# A nanobody against Spirosoma thioredoxin

The target was thioredoxin from Spirosoma: MNTGRTKRLVPSVTLPVLLTFIPTDDKPYSAVQEMISELQYQLEGKIRVLKIEAAAHPAIVRSFGLQRLPAFILLLQGTELWRQEGMPNTSLLDLLPRNLLPA

The starting nanobody, numbered sequentially along its chain, was: QVQLVEYGGGSVQAGGYLRLSCVASGSISGIQINGWYRQAPGKERELVASIIDESWTYYADSVKGRFTISRDNAKNTVYLQMNSLKPEDTAVYYCAAYKDGVFVLSYWGQGTQVTVSS

Computed backbone of the complex, before any changes:
């Protein structure tokens, strides 16, 4: 499909991916998990979500320069479109740049 | 069962190059090869290069500009092109994979030795 960075010619609708860097899973019903679940429900088919346990992957956390957790990074084909570091004051659905998502 | 196998290791002089391949086989639906890790004698395993999503890439500082990760989804294969090799790159190189949705490196290859002599 696209010929970007190393385009492997995979024809498909390419969805943005939301990387979600979460604290340890000692609290599986945390507010973070609830926010992610609501976002996945409302934006089904428009984004993919990848949950990353931050403590298990410190090199990746450092590579994004994250200074606060939880953190959320929206990527499209390797380009960072948006990020939120720290617990948001409102829902992720309100903060995401929805004009950057597919229709 | 998912199986990851690394190919392309070997011995090379400093300044040389090698190309590693990581091939996934078996019940691979929903499995994503993340990238490459290495472990030198007496050291902890470290991330070398990562590919997440379709084309987002990350490199350790020690290899940036010298190594290139790429993916061929049709072959379920991830490559590591290693140029300008240094003795410090000597290690066993492993590939690892995760299942879509949650980034947990649950699948590891057996490793391939890379030896760079001065």
């Amino acid at each position: 499909m696209n010929t970007g960075r190393t385009k492997r010619l995979v024809p498909s609708v390419t969805l943005p991916v939301l990387l979600t860097f979460i604290p340890t899973d000692d609290k599986p019903y945390s507010a973070v998990q609830e926010m992610i679940s609501e976002l996945q429900y409302q934006l089904e088919g428009k984004i993919r979500v990848l949950k990353i346990e931050a403590a298990a992957h410190p090199a990746i956390v450092r590579s994004f320069g994250l200074q606060r957790l939880p953190a959320f990074i929206l990527l499209l084909q390797g380009t960072e479109l948006w990020r939120q570091e720290g617990m948001p004051n409102t829902s992720l659905l309100d903060l995401l740049p929805r004009n950057l998502l597919p229709a | 069962q998912v199986q990851l196998v690394e190919y392309g290791g070997g011995s090379v002089q400093a300044g040389g190059y090698l190309r590693l391949s990581c091939v996934a086989s078996g019940s691979i639906s929903g499995i994503q090869i993340n990238g490459w890790y290495r472990q030198a004698p007496g050291k902890e395993r470290e991330l070398v290069a990562s590919i997440i999503d379709e084309s987002w890439t990350y490199y350790a500082d020690s290899v940036k500009g010298r190594f290139t990760i790429s993916r061929d989804n049709a072959k379920n294969t991830v490559y590591l092109q290693m140029n300008s090799l240094k003795p410090e790159d000597t290690a066993v190189y492993y590939c690892a994979a995760y299942k879509d949705g949650v980034f947990v490196l649950s699948y590891w290859g057996q490793g391939t030795q890379v030896t760079v002599s001065s």

Every structure and every effect on binding here came from computational prediction, and none was measured.

## CDR3 and its surroundings

Trial 1 put glycine in place of Val104 and valine in place of Leu105, both in CDR3, and the calculation strongly disfavored the pair. Val104 had made no lasting target contact, and Leu105 had only grazed the target's His57, yet the variant could not be placed reliably. Such sparse contacts did not explain the result, and the starting design remained the template.

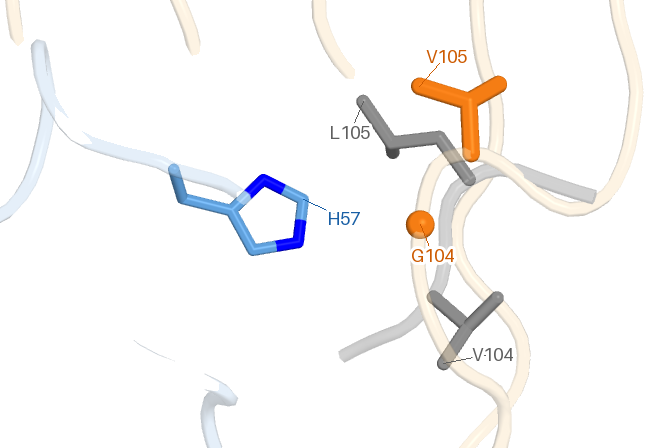
Gly104 and Val105 are overlaid on the earlier pose near target His57, with old side chains gray, new ones orange and target residues blue. Only one of the repeated predictions is pictured each time, with dashes for its possible hydrogen bonds; the text counts only contacts that most of the models share.

With threonine in place of Asp100 and aspartate in place of Gly101, trial 2 had lower predicted affinity. Asp100 had lacked a consistent partner, while Gly101 had formed a backbone hydrogen bond with the target's Lys51. No dependable binding arrangement emerged, so the mutations' effects could not be traced.

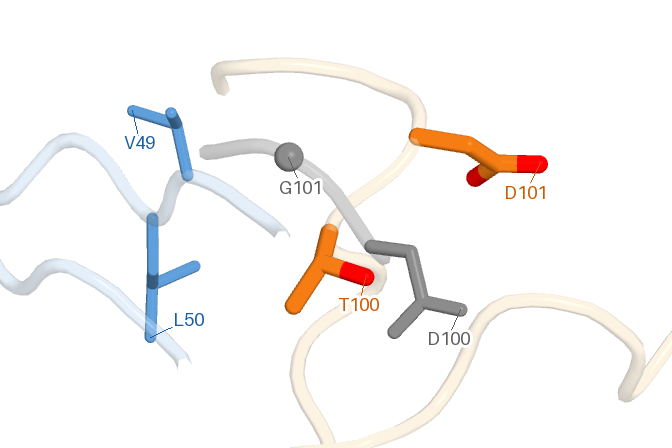
Thr100 and Asp101 are overlaid on the earlier pose beside target Val49 and Leu50.

Trial 3 tried phenylalanine in place of Tyr58, in CDR2, and the modelled interface was essentially unchanged. Either ring rested against the target's Ser63, suggesting that the hydroxyl contributed little. The template kept tyrosine.

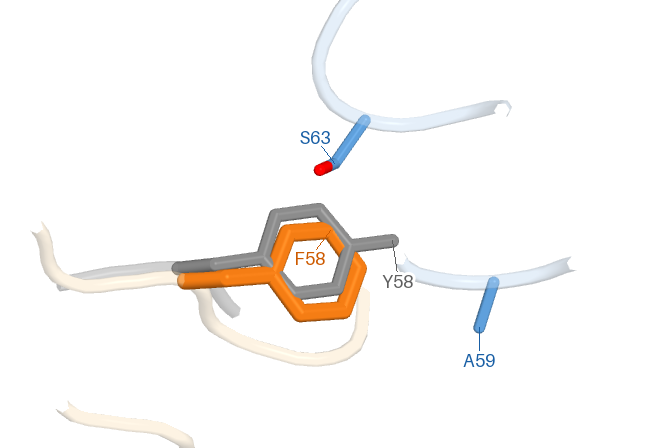
Phenylalanine in place of Tyr58 is shown with target Ala59 and Ser63.

Trial 4 combined threonine in place of Ile28, in CDR1, with isoleucine in place of Phe103, in CDR3, and predicted affinity fell sharply. Ile28 had no regular contact. Phe103, however, had lain against the target's Leu50, Ile52, His57 and Ile60, with its backbone hydrogen-bonded to Lys51 and His57. Losing that ring plausibly explained why the variant found no clear position.

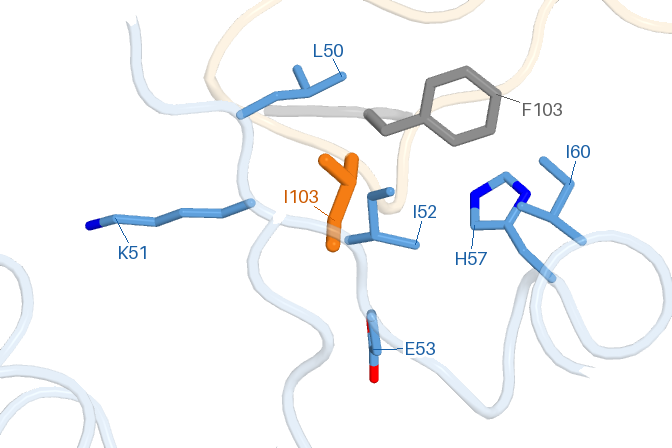
Isoleucine in place of Phe103 is shown with target Leu50, Ile52, His57 and Ile60.

Trial 5 used threonine in place of Ile28, proline in place of Phe103 and isoleucine in place of Leu105, a set expected to hurt badly. The complex was again too uncertain to interpret. Proline lacks both an aromatic ring and a backbone NH, so it may have spoiled Phe103's packing and hydrogen bonding together, though its effect was not isolated.

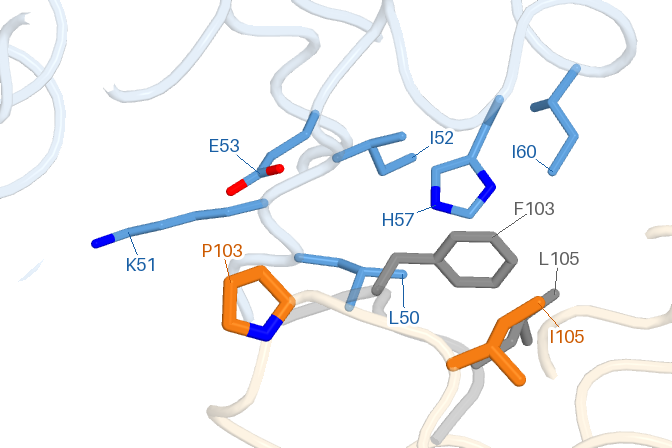
Pro103 and Ile105 are overlaid on the earlier pose near target Leu50, Lys51, Ile52 and His57.

## The target's strand around Lys51 and helix around Ile60

In trial 6, asparagine in place of Glu54, valine in place of Tyr58 and aspartate in place of Gly101 were favored by the calculation. Binder position 54 stayed out of contact. Val58 met the target's Ala59 and Ile60 as well as Ser63. Asp101 kept the backbone bond to target Lys51, added a salt bridge to its positive side chain, and hydrogen-bonded to target Gln40.

Elsewhere, the binder's Ile52 reached target Leu19, and its Ser55 bonded to the backbone of target Gly78. All three mutations entered the template.

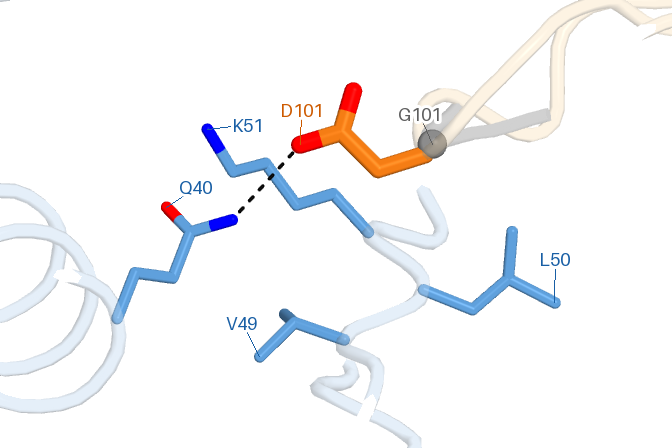
Aspartate in place of Gly101 is shown with target Gln40, Val49, Leu50 and Lys51.

The modelled interface improved in trial 7, with threonine in place of Asp100 and glycine in place of Val104. Thr100 brushed the target's Leu50 and Lys51, where aspartate had brushed only Leu50, and Gly104 gained a backbone hydrogen bond to target Glu53.

The whole nanobody also shifted. In CDR1, Gln32 settled against target Leu50, and Ile33 against target Ile52 and His57. The binder's Asp53 lost target Val17, its Ser55 lost Gly78, and its Tyr98 lost Leu50. Both mutations were kept, although each had belonged to a disfavored pair earlier. Their value apparently depended on the residues around them.

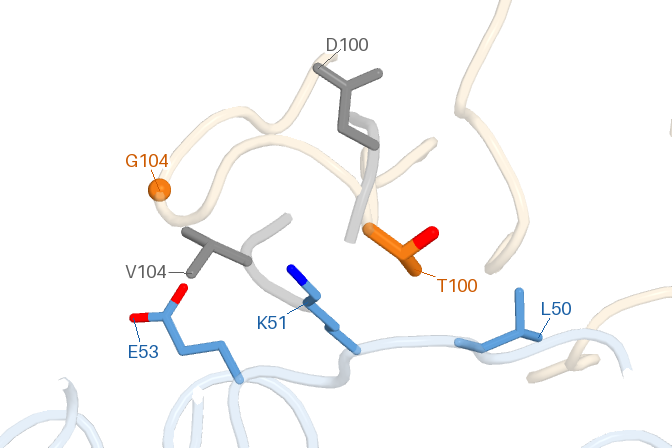
Thr100 and Gly104 are shown with target Leu50, Lys51 and Glu53, with the old binder overlaid on the new pose.

Trial 8 restored tyrosine in place of Val58, and predicted affinity was lower. The ring touched only the target's Ser63, giving up Ala59 and Ile60, and the binder's Trp56 lost its hydrogen bond to Ser63. This lone reversal supported keeping valine, whose compact shape probably sat better against the helix.

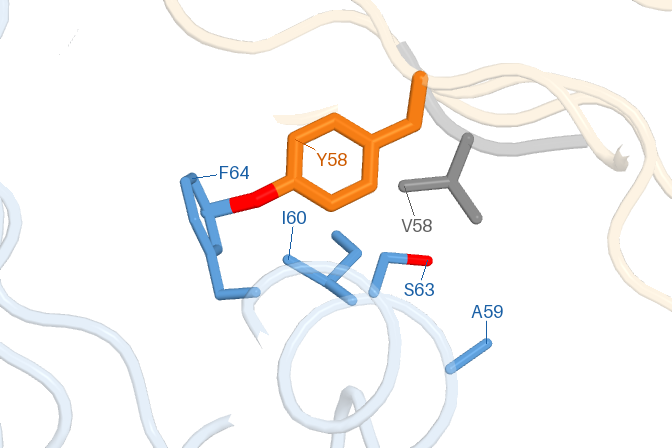
Tyrosine in place of Val58 is shown with target Ala59, Ile60, Ser63 and Phe64.

Isoleucine in place of Phe103, alone in trial 9, raised predicted affinity. Phe103 had by then moved to the target's Ile22, Lys51, Ile52 and Glu53, and isoleucine kept all those partners. Gly104 lost its bond to target Glu53, but Thr100 gained packing against target Leu50 and a backbone bond with Lys51.

The smaller side chain may have let CDR3 settle closer to the strand. Unlike in trial 4, binder Ile33 was already covering the ring's original patch. Ile103 joined the template.

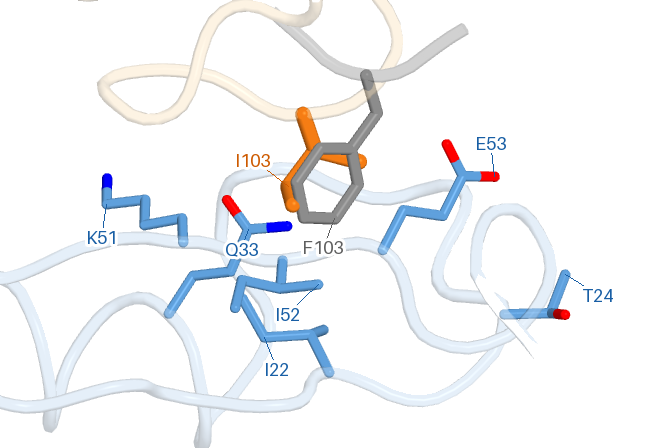
Isoleucine in place of Phe103 is shown with target Ile22, Lys51, Ile52 and Glu53.

Trial 10 brought threonine in place of Tyr98, tryptophan in place of Asp101 and aspartate in place of Val102, and the modelled interface deteriorated. Thr98 still met the target's His57. Asp101 had been only lightly touching target Lys51 by this stage, and the bulky tryptophan merely skimmed Gln40, Val49 and Lys51. Asp102 lost valine's faint contact with that lysine, and Ile103 left target Ile22. The added bulk seemingly bought no useful packing.

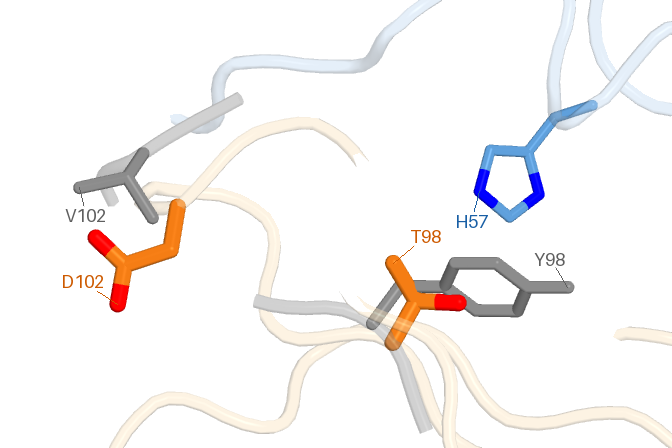
Thr98 and Asp102 are shown with target His57.

## The hydrophobic patch around the target's Leu19 and Ile60

Leucine in place of Gln32 and methionine in place of the binder's Ile52 were strongly disfavored by the calculation in trial 11. Gln32 had leaned on target Leu50, and Ile52 on target Leu19 and Ile60. The variant had no trustworthy placement. Both replacements were hydrophobic, so greasiness alone evidently did not suffice, but either could have been responsible.

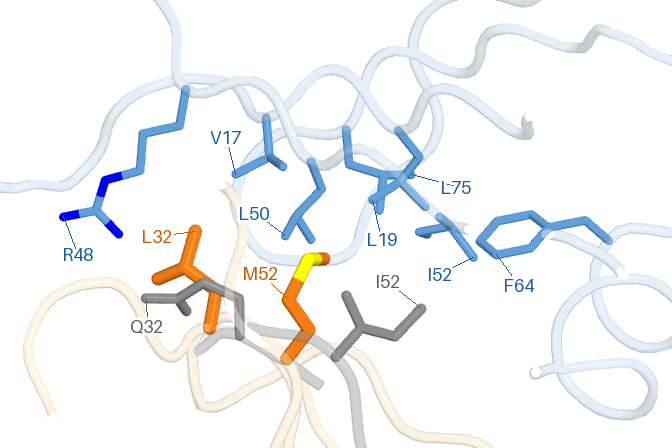
Leu32 and Met52 are shown with target Leu19, Leu50, Ile52 and Phe64.

For trial 12, valine in place of Ile33 and lysine in place of Tyr98 gave much lower predicted affinity. The nanobody moved, and Val33 touched target Leu50 instead of Ile52, His57 and Ile60. Lys98 traded the ring's contact with target His57 for a hydrogen bond to the backbone of Lys51. Binder Ser50 lost target Ile60, and Thr100 lost its backbone bond. One new polar link apparently could not repay so much lost packing.

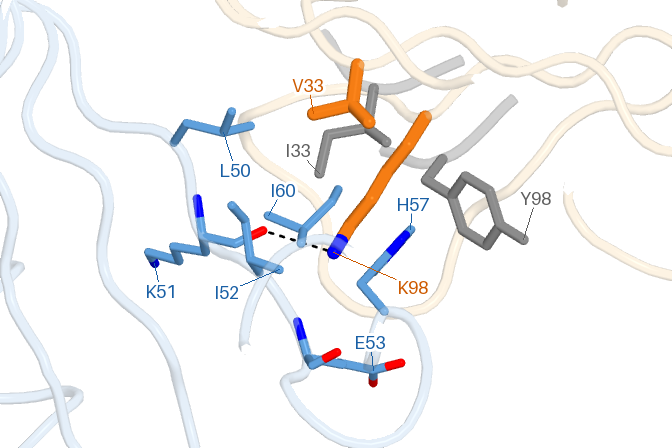
Val33 and Lys98 are shown with target Leu50, Lys51, Ile52, His57 and Ile60.

Trial 13 tested proline in place of the binder's Ile52 and was expected to hurt severely. The isoleucine had spanned target Leu19 and Ile60, whereas the proline variant yielded no credible complex. Proline could have shortened that reach or distorted CDR2. Together with trial 11, this suggested a need for isoleucine's particular shape.

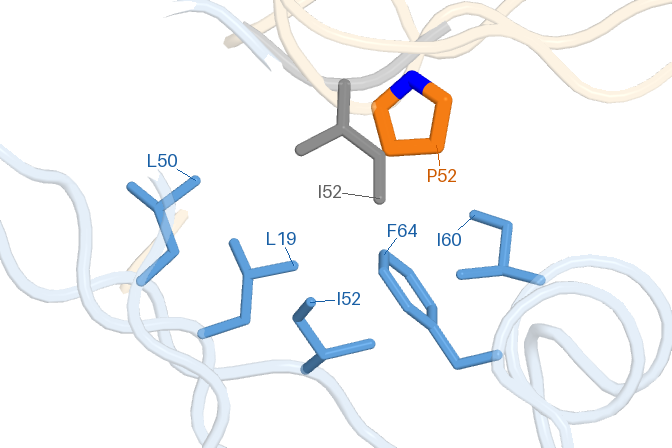
Proline in place of binder Ile52 is overlaid on the earlier pose near target Leu19, Ile60 and Phe64.

## The CDR2 and CDR3 edges

Trial 14 paired tyrosine in place of Trp56 with threonine in place of Gly104, and the calculation disfavored it. Tyr56 preserved the hydrogen bond to target Ser63 and the packing against Phe64 and Leu75. Thr104 bonded to target Glu53, which glycine had only grazed, and touched Ala56. However, binder Ser50 lost target Ile60, and Thr100 lost both Leu50 and its bond to Lys51. Those distant losses may have outweighed the local gains.

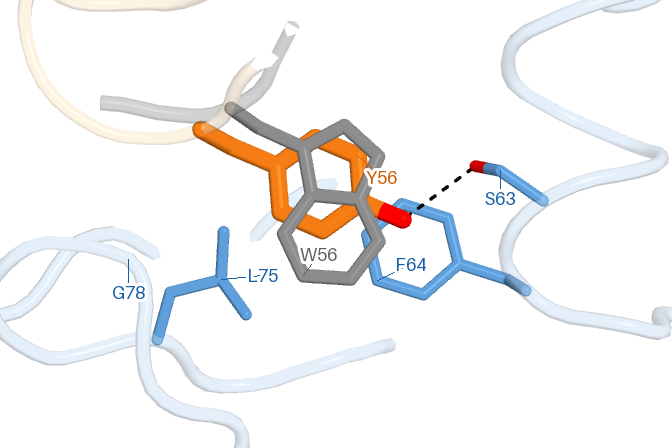
Tyrosine in place of Trp56 is shown with target Ser63, Phe64 and Leu75.

Predicted affinity dropped in trial 15, with arginine in place of Ile103. Arginine formed a salt bridge with the target's Glu53 and a hydrogen bond to the backbone of Thr24. It gave up packing against target Ile22, Lys51 and Ile52, and Thr100's backbone bond disappeared. Close nonpolar fit seemed to matter more here than pairing charges.

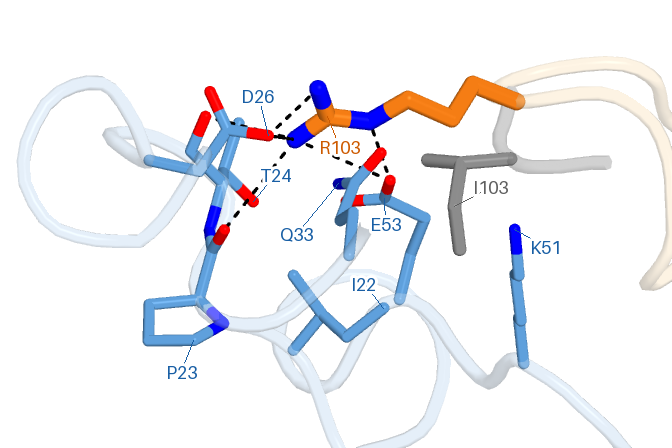
Arginine in place of Ile103 is shown with target Ile22, Thr24, Lys51 and Glu53.

The modelled interface deteriorated greatly in trial 16, which had threonine in place of Asp53, threonine in place of Ser55 and proline in place of Thr100. Thr55 still met target Gln77, and Pro100 kept the contacts with target Leu50 and Lys51. Neutral Thr53 lost the salt bridge to target Arg48 and only brushed Leu50, while binder Ile33 left target His57. The missing salt bridge was a plausible cause, though never tested alone.

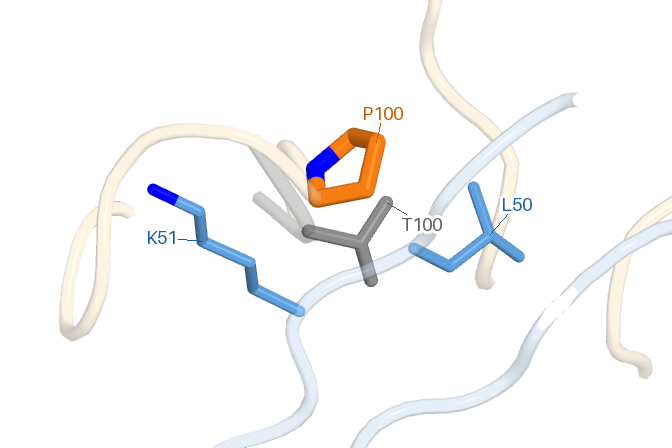
Proline in place of Thr100 is shown with target Leu50 and Lys51.

Trial 17, with glycine in place of Ser50 and methionine in place of Ile103, was expected to hurt. Having no side chain, Gly50 lost serine's contact with the target's Ile60. Met103 retained target Ile22, Lys51 and Glu53 but missed Ile52. Each mutation thinned the packing, and either might have accounted for the decline.

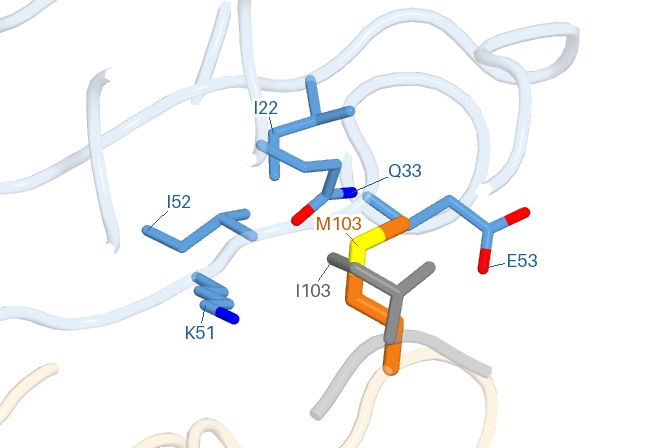
Methionine in place of Ile103 is shown with target Ile22, Lys51, Ile52 and Glu53.

## CDR1

Aspartate in place of Gln32 and methionine in place of Ile33 left predicted affinity about the same in trial 18. Asp32 stayed against target Leu50 and added a salt bridge to Arg48. Met33 covered target Ile52, His57 and Ile60 just as isoleucine had, and binder Asp53 regained target Val17. The extra contacts brought no clear benefit, and the pair was not adopted.

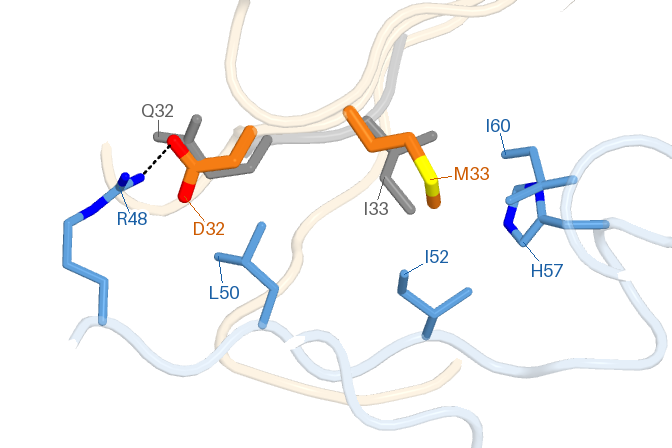
Asp32 and Met33 are shown with target Arg48, Leu50, Ile52, His57 and Ile60.

Trial 19 put threonine in place of Ile28, and the calculation was indifferent. Neither residue engaged the target, and the template kept isoleucine. This hinted that trials 4 and 5 had suffered from their other mutations, although their template was different.

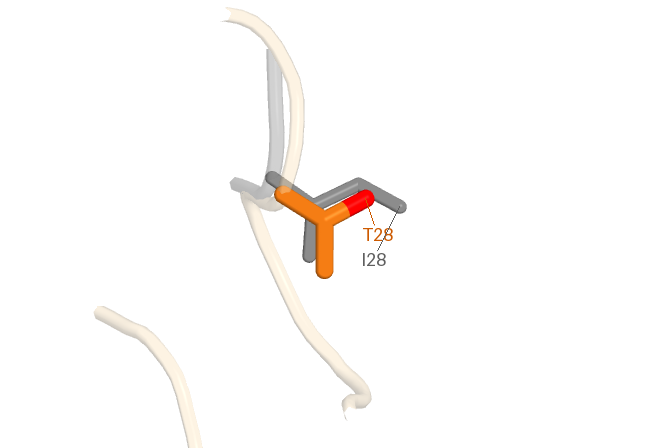
Threonine in place of Ile28 is shown with no target residue close enough to draw.

## The whole interface

The best design came from trial 9 and carried Asn54, Val58, Thr100, Asp101, Ile103 and Gly104. Its interface was modelled with confidence, and its predicted affinity was far higher than the starting nanobody's.

Its sequence was: QVQLVEYGGGSVQAGGYLRLSCVASGSISGIQINGWYRQAPGKERELVASIIDNSWTVYADSVKGRFTISRDNAKNTVYLQMNSLKPEDTAVYYCAAYKTDVIGLSYWGQGTQVTVSS

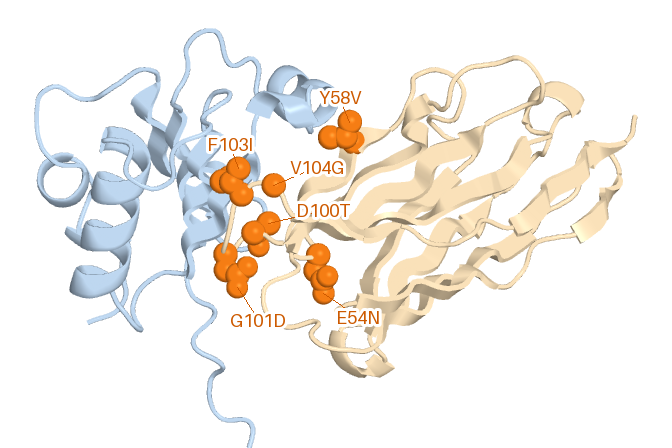
The final complex is shown with the target pale blue, the binder pale orange and side chains that differ from the start as orange spheres.

The predictions favored close, largely hydrophobic coverage of the target's strands and neighboring helix. That meant isoleucine at binder position 52, spanning target Leu19 and Ile60, and isoleucine or perhaps methionine at 33, over target Ile52, His57 and Ile60. Compact valine at 58 suited the helix, and in the final pose isoleucine at 103 suited the surface by target Ile22 and Ile52. Aromatic rings at 56 and 98 covered target Phe64 and Leu75, and His57, respectively.

Around that core, the favored design paired acidic Asp53 with target Arg48 and bonded Thr100's backbone to target Lys51. Its Gln32, Ser50 and Ser55 rested against target Leu50, Ile60 and Gln77, respectively.

The calculations argued against proline at binder position 52, tyrosine at 58 and arginine at 103. Less directly, they warned against shrinking 33 or 50, or removing the charge at 53. Above all, they disfavored gaining a hydrogen bond or salt bridge at the expense of established packing.